# Fitting an antibody to a cyclic nucleotide-binding domain

The surface covered by this antibody Fv consisted mostly of β-strands and their connecting loops, with a little helix alongside. It belonged to a cyclic nucleotide-binding domain-containing protein from Betaproteobacteria.

Target sequence: MVCYRAPAGAAIIREGEEGDFMVIVLDGLCEIVRRDAGGQPRRLALAGPGKTLGEMSMIDGEPRFASCIAREDTLLAVLDRASLTRIIAEDPPLGIKILMELVLLLSQRLRTASGKLVQHLDGGADAT

Starting antibody: VH: EVQLVQSGAEVKKPGASVKVSCKASGFTIADFLIHWVRQRPGQGLEWIGWINQDVGEAMFDPKFQGKARITVDASISTAYLELSRLRSDDTAVYYCSRANFRYWGQGTLVTVSS VL: AVVMTQTPLSLPVTLGQPASISCKSSQSVQFDGGYIDFNWFQQRPGQSPKRLIYLISKRASGVPDRFSGSGSGTDFTLKISRVEAEDLGVYYCWQASEESETFGQGTKLEIK

Modelled complex:
């Protein structure tokens, strides 16, 4: 796992690109942006310390769902798929631990997204 | 040293268009988010939108959607704000700024009058 | 749309005395996980705005420690512990939201 510093305004992850890494925000603030059907960017969320980004593409190989842009100078921890694969092969107990944390993260994200969807359908409010 | 230097004052008639430039030095403009903000006479600050060239398209406040365009020409390190169908209440000082508003241009006065 | 309401709009102060400016948002600006992008700006007469406080309470580089920011949810405050002559100008709050970035209407600091 490697640390990386993104200056304010820099794009860390670009929507539609291939990518085999995820990041964890250690310090700073990012915004998450995705183009709508008309091609216009829309801010989906903010991400601060403790937030993970890009794990879906690292896991499933699909193009990046959204862009991640630093709002402030941001310190990140980077984990790529090759490094995770090597950990699983060379230290299976650690690899299992990391995979369990990712499963817990994705479970929490699914609960949050499902709750926001129900709120959106019920009240008509936009939820992210 | 980071600097944003804007084009000079403009006088326009209602219905015209204007294009304000913001030349960056000390950083690669395409790598950063650039904001545009206006200030009408005697009034406060209004956010217009931003662009990051790596993301591609600009994002706008809803009241400027369809009225404003924001572009970057990285080859000359310059961002642009273009306003169409000008009205007298578009008279304002227009500022560019780099995220997150740490650096500001000096402002460009656009006057719209008959 | 989020509206940022500042109070007071005009604040007469005596040099050396404290000052406090309130900013209230019309709805929560807190994102998932408690993240808020909220700034305070100072604009001296005839100048471009200058960022004073970012991320609610962090002082920007070169900003004196007599300036402090606080707040949560919808209520935010800028405090000046002792007003100095160079503090004359207009103060704006600002926040990011899903659709826009919004400034408050401004508070003019007037020194007697």
């Amino acid at each position: 796992m490697v640390c990386y510093r993104a200056p304010a305004g820099a794009a860390i992850i670009r929507e539609g690109e291939e990518g085999d890494f995820m990041v964890i925000v250690l310090d700073g603030l990012c915004e998450i942006v995705r183009r709508d059907a008309g091609g216009q960017p829309r801010r989906l969320a903010l991400a601060g310390p403790g937030k993970t980004l890009g794990e879906m593409s690292m896991i499933d190989g699909e193009p990046r769902f959204a862009s991640c842009i630093a709002r402030e100078d941001t310190l990140l921890a980077v984990l790529d798929r090759a490094s995770l694969t090597r950990i699983i092969a060379e230290d299976p107990p650690l690899g299992i631990k990391i995979l369990m944390e990712l499963v817990l993260l994705l479970s929490q994200r699914l609960r949050t997204a499902s709750g926001k969807l129900v709120q959106h359908l019920d009240g008509g409010a936009d939820a992210t | 040293e980071v600097q944003l230097v804007q084009s000079g004052a403009e006088v326009k008639k209602p219905g015209a268009s204007v294009k304000v430039s913001c030349k960056a030095s000390g950083f690669t403009i395409a790598d950063f988010l650039i904001h545009w903000v206006r200030q009408r006479p005697g009034q406060g600050l209004e956010w217009i939108g931003w662009i990051n060239q790596d993301v591609g398209e600009a994002m706008f406040d809803p009241k400027f959607q369809g009225k404003a365009r924001i572009t970057v020409d990285a080859s000359i390190s310059t961002a642009y704000l273009e306003l169409s169908r000008l009205r007298s209440d578009d008279t304002a000082v227009y500022y560019c700024s780099r995220a997150n508003f740490r650096y500001w241009g000096q402002g460009t006065l656009v006057t719209v009058s008959s | 749309a989020v509206v940022m309401t500042q109070t007071p709009l005009s604040l007469p102060v005596t040099l050396g005395q404290p000052a406090s400016i309130s900013c209230k948002s019309s709805q929560s600006v807190q994102f998932d996980g408690g993240y808020i992008d909220f700034n305070w700006f100072q604009q001296r007469p005839g100048q471009s705005p200058k960022r004073l406080i970012y991320l609610i309470s962090k002082r920007a580089s070169g900003v004196p420690d007599r300036f402090s920011g606080s707040g949560s949810g919808t209520d935010f405050t800028l405090k000046i512990s002792r007003v100095e002559a160079e503090d004359l100008g207009v103060y704006y709050c600002w926040q990011a939201s899903e659709e826009s970035e919004t400034f408050g209407q401004g508070t003019k600091l007037e020194i007697k």

All structures and changes in binding were computed, and none was measured at the bench. Each candidate was built on the best design so far, called the template, and compared with it. Antibody residues carry H: for the heavy chain or L: for the light chain, while target residues have no prefix. Numbering runs sequentially along each chain and follows no antibody scheme.

## H:Phe32Ser and H:Asn100Ile

Per the model, H:Phe32Ser with H:Asn100Ile probably lowered affinity for the target. The pair removed an aromatic ring from CDR-H1 and made a polar CDR-H3 position hydrophobic. Neither the starting antibody nor this candidate could be placed reliably on the target, so contacts offered no explanation. The starting antibody remained the template.

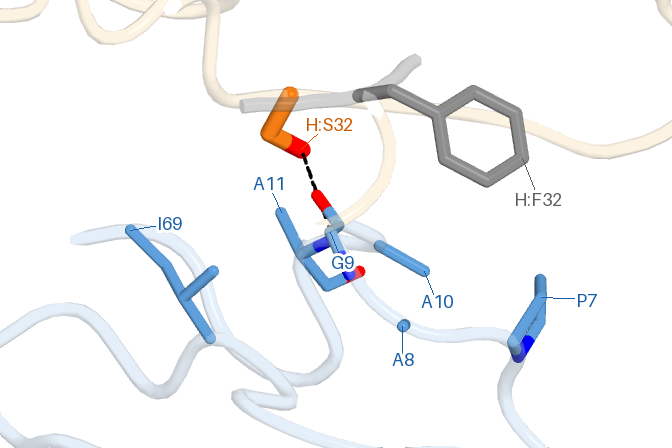
H:Phe32Ser near Pro7, Ala8 and Gly9, with the old side chain gray, the new one orange and target residues blue. These views use one predicted model apiece and draw its polar contacts as dashes; only those that persist from model to model count as bonds in the text.

## L:Tyr35Lys

The L:Tyr35Lys variant's predicted affinity decreased. A flexible, positive side chain took the place of a flat ring in CDR-L1, but the binding position was again too uncertain to interpret. The tyrosine stayed.

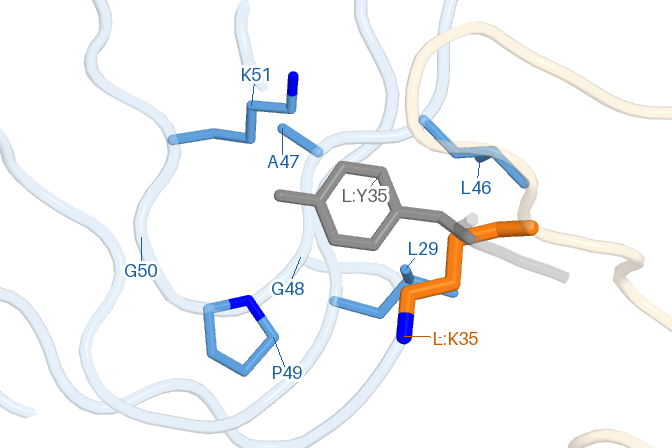
L:Tyr35Lys with Leu29 and the stretch from Leu46 to Lys51.

## H:Phe32Leu

With H:Phe32Leu in place, modelled binding was weaker than for the template. Leucine preserved the hydrophobic character of this CDR-H1 position, so hydrophobicity alone was apparently insufficient. With no dependable pose, that reading remained tentative, and phenylalanine was retained.

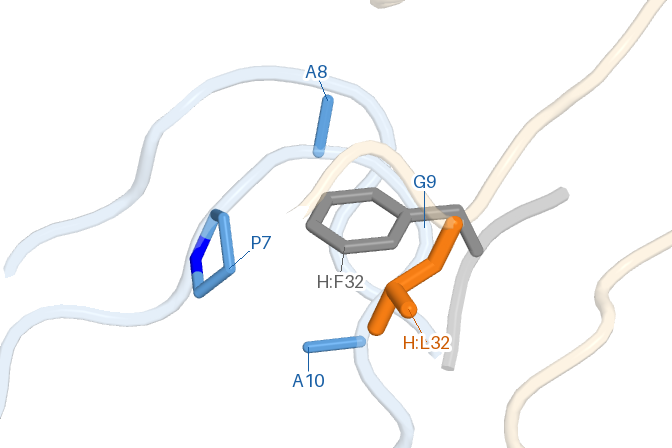
H:Phe32Leu beside Pro7, Ala8, Gly9 and Ala10.

## L:Asp37Tyr and L:Glu98Gln

According to the model, L:Asp37Tyr with L:Glu98Gln probably boosted affinity by a large margin. A well-defined complex now emerged. In CDR-L1, L:Tyr37 lay against Leu29, Arg71 and Glu72, forming hydrogen bonds with Glu72 and the Arg71 backbone. In CDR-L3, L:Gln98 hydrogen-bonded to the backbone of Arg43.

Tyrosine plausibly suited this mixed patch because its ring can cover nonpolar atoms while its hydroxyl engages polar ones. Both replacements also removed a negative charge, and their contributions could not be separated. This candidate became the template.

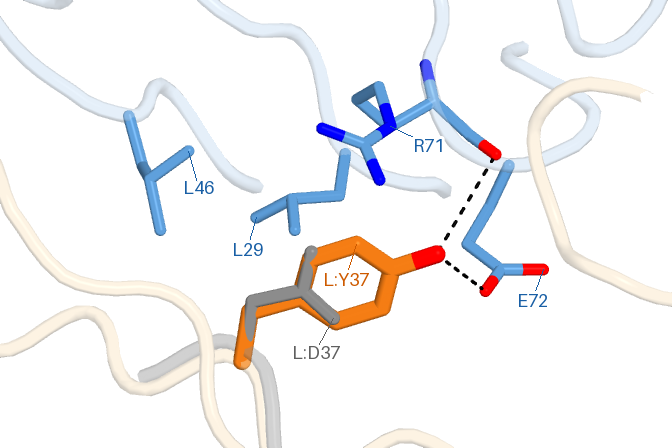
L:Asp37Tyr with Leu29, Leu46, Arg71 and Glu72.

## H:Glu57Leu

Computed affinity increased for the H:Glu57Leu variant. The CDR-H2 glutamate had only grazed Arg35, Gly39, Gln40 and Pro41, whereas leucine settled against Val33 and Arg35. Nearby, H:Val55 gained contact with Arg14 and the H:Gly56 backbone hydrogen-bonded to Arg35, while H:Asn100 reached Glu72.

A neighbouring arginine does not always call for an acid. Its long carbon chain, together with Val33, probably offered a surface better matched to leucine. The replacement was carried into the template.

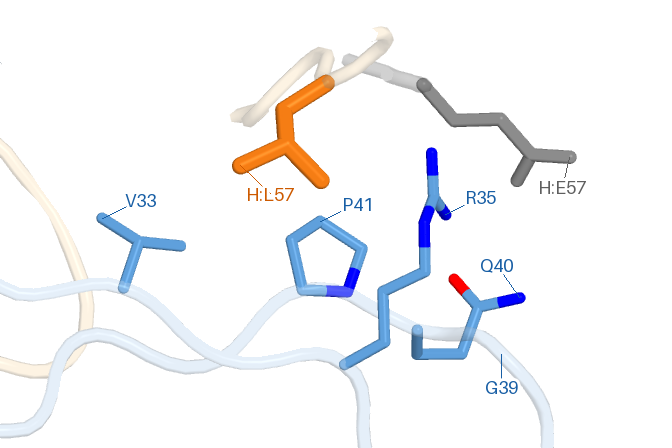
H:Glu57Leu with Val33, Arg35, Gly39, Gln40 and Pro41.

## L:Tyr54Arg

With L:Tyr54Arg in place, predicted binding was about the same as for the template. This framework tyrosine had rested against Glu72, and arginine formed a salt bridge with the same residue. Charged groups must shed water to pair, which may explain why the exchange brought no clear gain. The template kept its tyrosine.

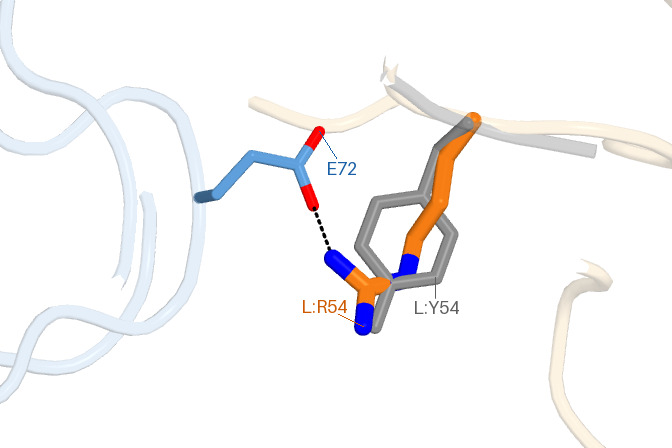
L:Tyr54Arg next to Glu72.

## L:Phe31Leu and L:Tyr37Asp

The model indicated that L:Phe31Leu with L:Tyr37Asp probably lowered affinity. In CDR-L1, L:Phe31 had spanned Arg43, Leu44, Ala45 and Leu46, but leucine reached only Arg43 and Leu46. L:Asp37 touched Leu46 and formed a salt bridge with Arg71, giving up the tyrosine's hydrogen bonds and its packing against Leu29 and Glu72.

H:Trp50 also lost Val33 and Ile69. New contacts elsewhere, including a salt bridge from H:Arg102 to Asp73, apparently did not compensate for the missing rings. Either replacement could have been responsible, and neither was kept.

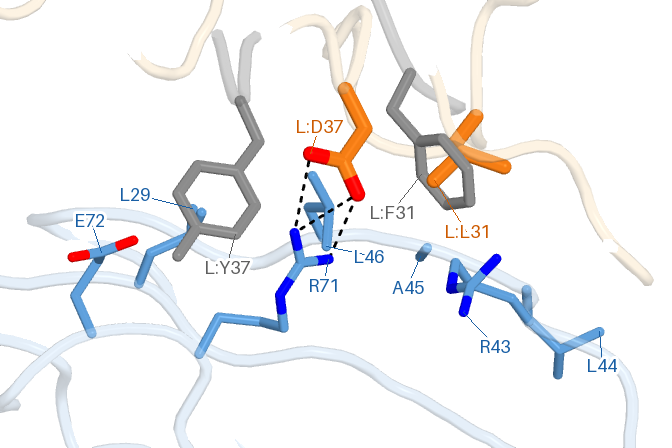
L:Phe31Leu and L:Tyr37Asp with Arg43 to Leu46, Leu29, Arg71 and Glu72.

## H:Val55Ile and L:Gln98Lys

Predicted affinity was maintained in the variant carrying H:Val55Ile and L:Gln98Lys. In CDR-H2, isoleucine preserved the valine's contact with Ile69 but traded Arg14 for Ser67. L:Gln98 only brushed Arg43 in the current template, and lysine likewise skimmed Arg43 and Leu44. H:Leu57 picked up Pro41 as H:Trp50 lost Ile69. These modest exchanges seemed to balance, and the template was unchanged.

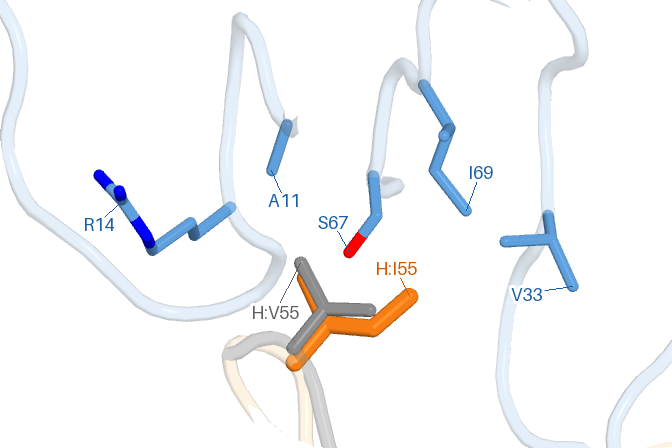
H:Val55Ile among Ala11, Arg14, Val33, Ser67 and Ile69.

## H:Asn52Tyr

With H:Asn52Tyr in place, computed binding was far weaker than for the template. The CDR-H2 asparagine had hydrogen-bonded to the Gly9 backbone. Tyrosine kept such a bond, added one to the Ala11 backbone, and pressed against Gly9, Ala10, Ala11 and Ile69.

However, H:Leu33 lost its packing against Gly9, H:Trp50 lost Val33, and L:Phe31 lost Leu44. The bulky ring may have made its own contacts by displacing the surrounding interface. The candidate was set aside.

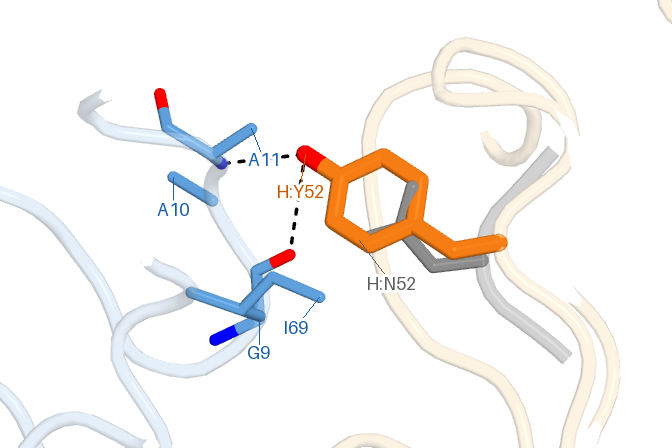
H:Asn52Tyr with Gly9, Ala10, Ala11 and Ile69.

## H:Ala99Asn and L:Tyr37Asp

Per the model, H:Ala99Asn with L:Tyr37Asp probably lowered affinity sharply. In CDR-H3, asparagine touched Ala8 as alanine had. L:Asp37 reached Leu29 and paired with Arg71, but it lacked the tyrosine's hydrogen bonds and brought negative charge close to Glu72. H:Asn100 lost its packing against Ala8, and H:Leu33 its packing against Gly9.

Both candidates that restored L:Asp37 had thus fared worse despite a salt bridge to Arg71. That pointed to the value of the tyrosine, although each carried another replacement. The template stood.

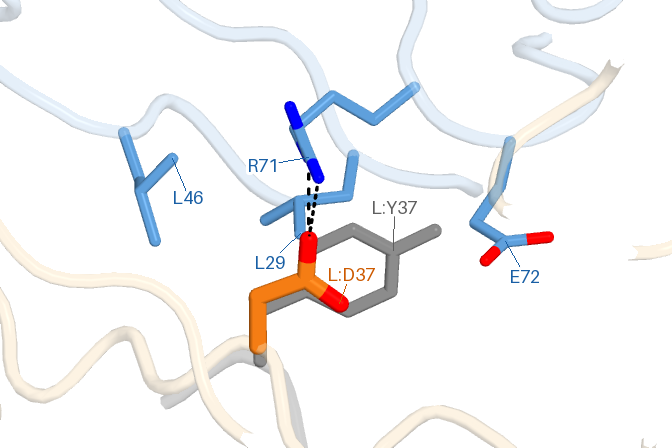
L:Tyr37Asp with Leu29, Leu46, Arg71 and Glu72.

## H:Asn52Phe

The H:Asn52Phe variant's modelled affinity decreased greatly. Phenylalanine covered Gly9, Ala10, Ala11 and Ile69 without the asparagine's hydrogen bond. H:Leu33 again lost its packing against Gly9, and H:Trp50 lost Val33 and Ile69, although CDR-L3 gained polar contacts with Arg42 and Arg43.

Since tyrosine had kept a bond to Gly9 and also fared badly, the ring's bulk was the likelier shared cause. This replacement was dropped.

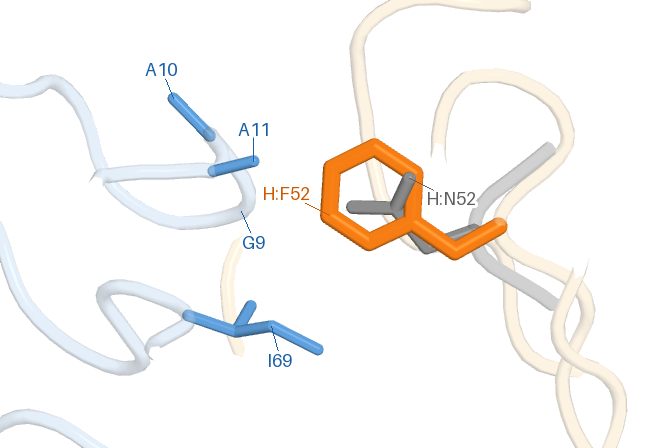
H:Asn52Phe with Gly9, Ala10, Ala11 and Ile69.

## H:Ala99Met and L:Tyr35Phe

With H:Ala99Met and L:Tyr35Phe in place, expected binding was about the same as for the template. Methionine made no lasting target contact where alanine had touched Ala8. L:Phe35 still covered Leu46, Ala47, Gly48 and Lys51, but lost Leu29 and the hydrogen bond to the Pro49 backbone.

CDR-H1 loosened its hold on Pro7 to Gly9, while H:Asp54 and H:Asn100 gained hydrogen bonds to the backbones of Ala11 and Arg71, respectively. The hydroxyl of L:Tyr35 therefore looked dispensable, unless these gains masked its loss. Neither replacement was adopted.

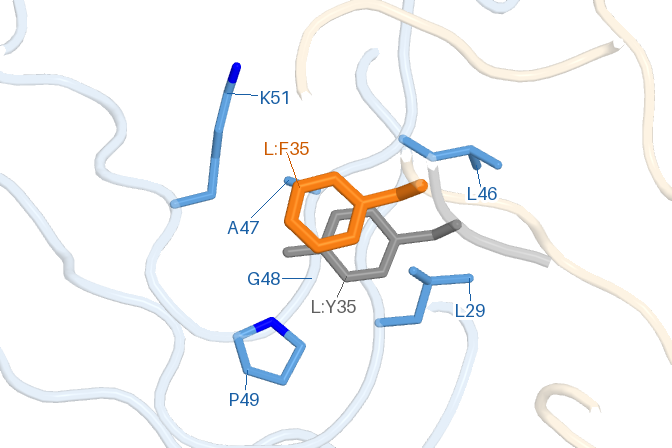
L:Tyr35Phe with Leu29, Leu46 to Pro49, and Lys51.

## H:Leu33Glu and L:Leu55Trp

The model suggested that H:Leu33Glu with L:Leu55Trp probably reduced affinity. In CDR-H1, glutamate preserved the leucine's packing and backbone hydrogen bond with Gly9 but lost Ile69. It gained a salt bridge to Arg71 while approaching the like-charged Glu31. In CDR-L2, tryptophan kept Leu29 and exchanged Glu72 for Gly28.

H:Trp50 also lost Val33 and Ile69. Repulsion and poorer hydrophobic packing may have outweighed the gains, though neither replacement was tested alone. Both leucines stayed.

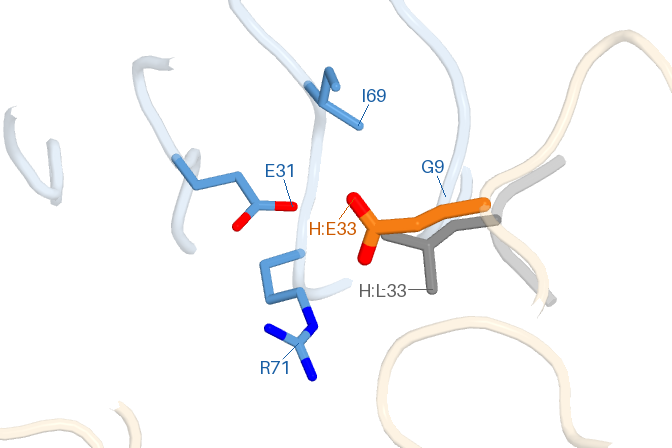
H:Leu33Glu with Gly9, Glu31, Ile69 and Arg71.

## H:Asn52Leu and L:Ala96Leu

Predicted affinity increased for the variant carrying H:Asn52Leu and L:Ala96Leu. H:Leu52 gave up the hydrogen bond to Gly9 and nestled against Ala11 and Ile69. Unlike the aromatic residues, it left the packing of H:Leu33 against Gly9 intact. In CDR-L3, L:Ala96 had scarcely reached Arg43, whereas leucine lay against both Arg43 and Leu46.

The L:Gln98 backbone gained a hydrogen bond to Arg43, while a few contacts slipped, including L:Phe31 with Leu44. Both leucines plausibly filled space without crowding it, but the credit could not be divided. This candidate became the template.

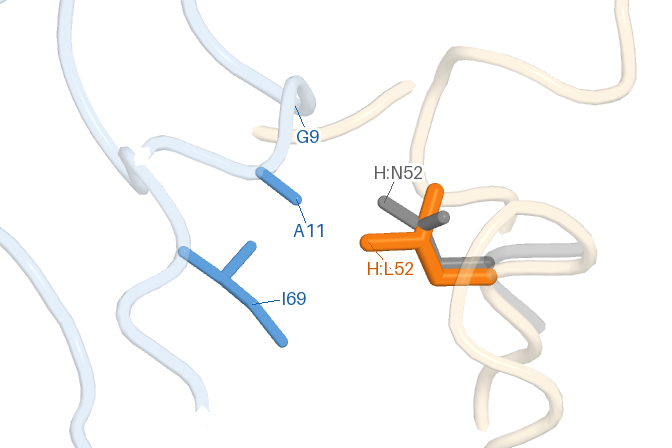
H:Asn52Leu with Gly9, Ala11 and Ile69.

## What the predictions favored

The best design combined H:Asn52Leu, H:Glu57Leu, L:Asp37Tyr, L:Ala96Leu and L:Glu98Gln. It had a confidently modelled interface and was predicted to bind far better than the starting antibody.

Final antibody: VH: EVQLVQSGAEVKKPGASVKVSCKASGFTIADFLIHWVRQRPGQGLEWIGWILQDVGLAMFDPKFQGKARITVDASISTAYLELSRLRSDDTAVYYCSRANFRYWGQGTLVTVSS VL: AVVMTQTPLSLPVTLGQPASISCKSSQSVQFDGGYIYFNWFQQRPGQSPKRLIYLISKRASGVPDRFSGSGSGTDFTLKISRVEAEDLGVYYCWQLSQESETFGQGTKLEIK

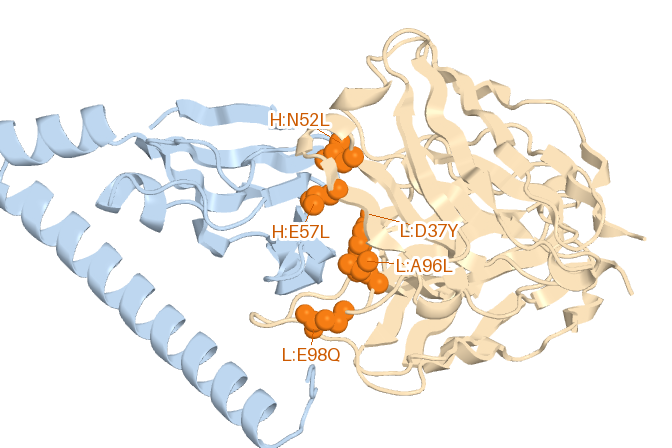
The final complex, with the target pale blue, the antibody pale orange and side chains that differ from the start as orange spheres.

On the heavy chain, the predictions favored H:Phe32 and H:Leu33 against the Pro7 to Gly9 loop. They also favored medium-sized aliphatic side chains in CDR-H2, with H:Leu57 against Val33 and Arg35 and H:Leu52 against Ala11 and Ile69.

On the light chain, the favored designs had L:Tyr37 across Leu29, Arg71 and Glu72, and aromatic rings at L:31 and L:35 along the Leu46 strand. L:Leu96 lay against Arg43, which the CDR-L3 backbone held through hydrogen bonds. Salt bridges completed the interface, including H:Asp54 with Arg14, L:Asp32 with Lys116 and L:Lys58 with Asp27, although these were never varied.

The predictions argued most clearly against an aromatic ring at H:52. Less directly, they disfavored acids at H:33 and L:37, where pairing with Arg71 could bring them close to Glu31 or Glu72. Overall, they favored hydrophobic side chains sized to the available space over additional charge pairs.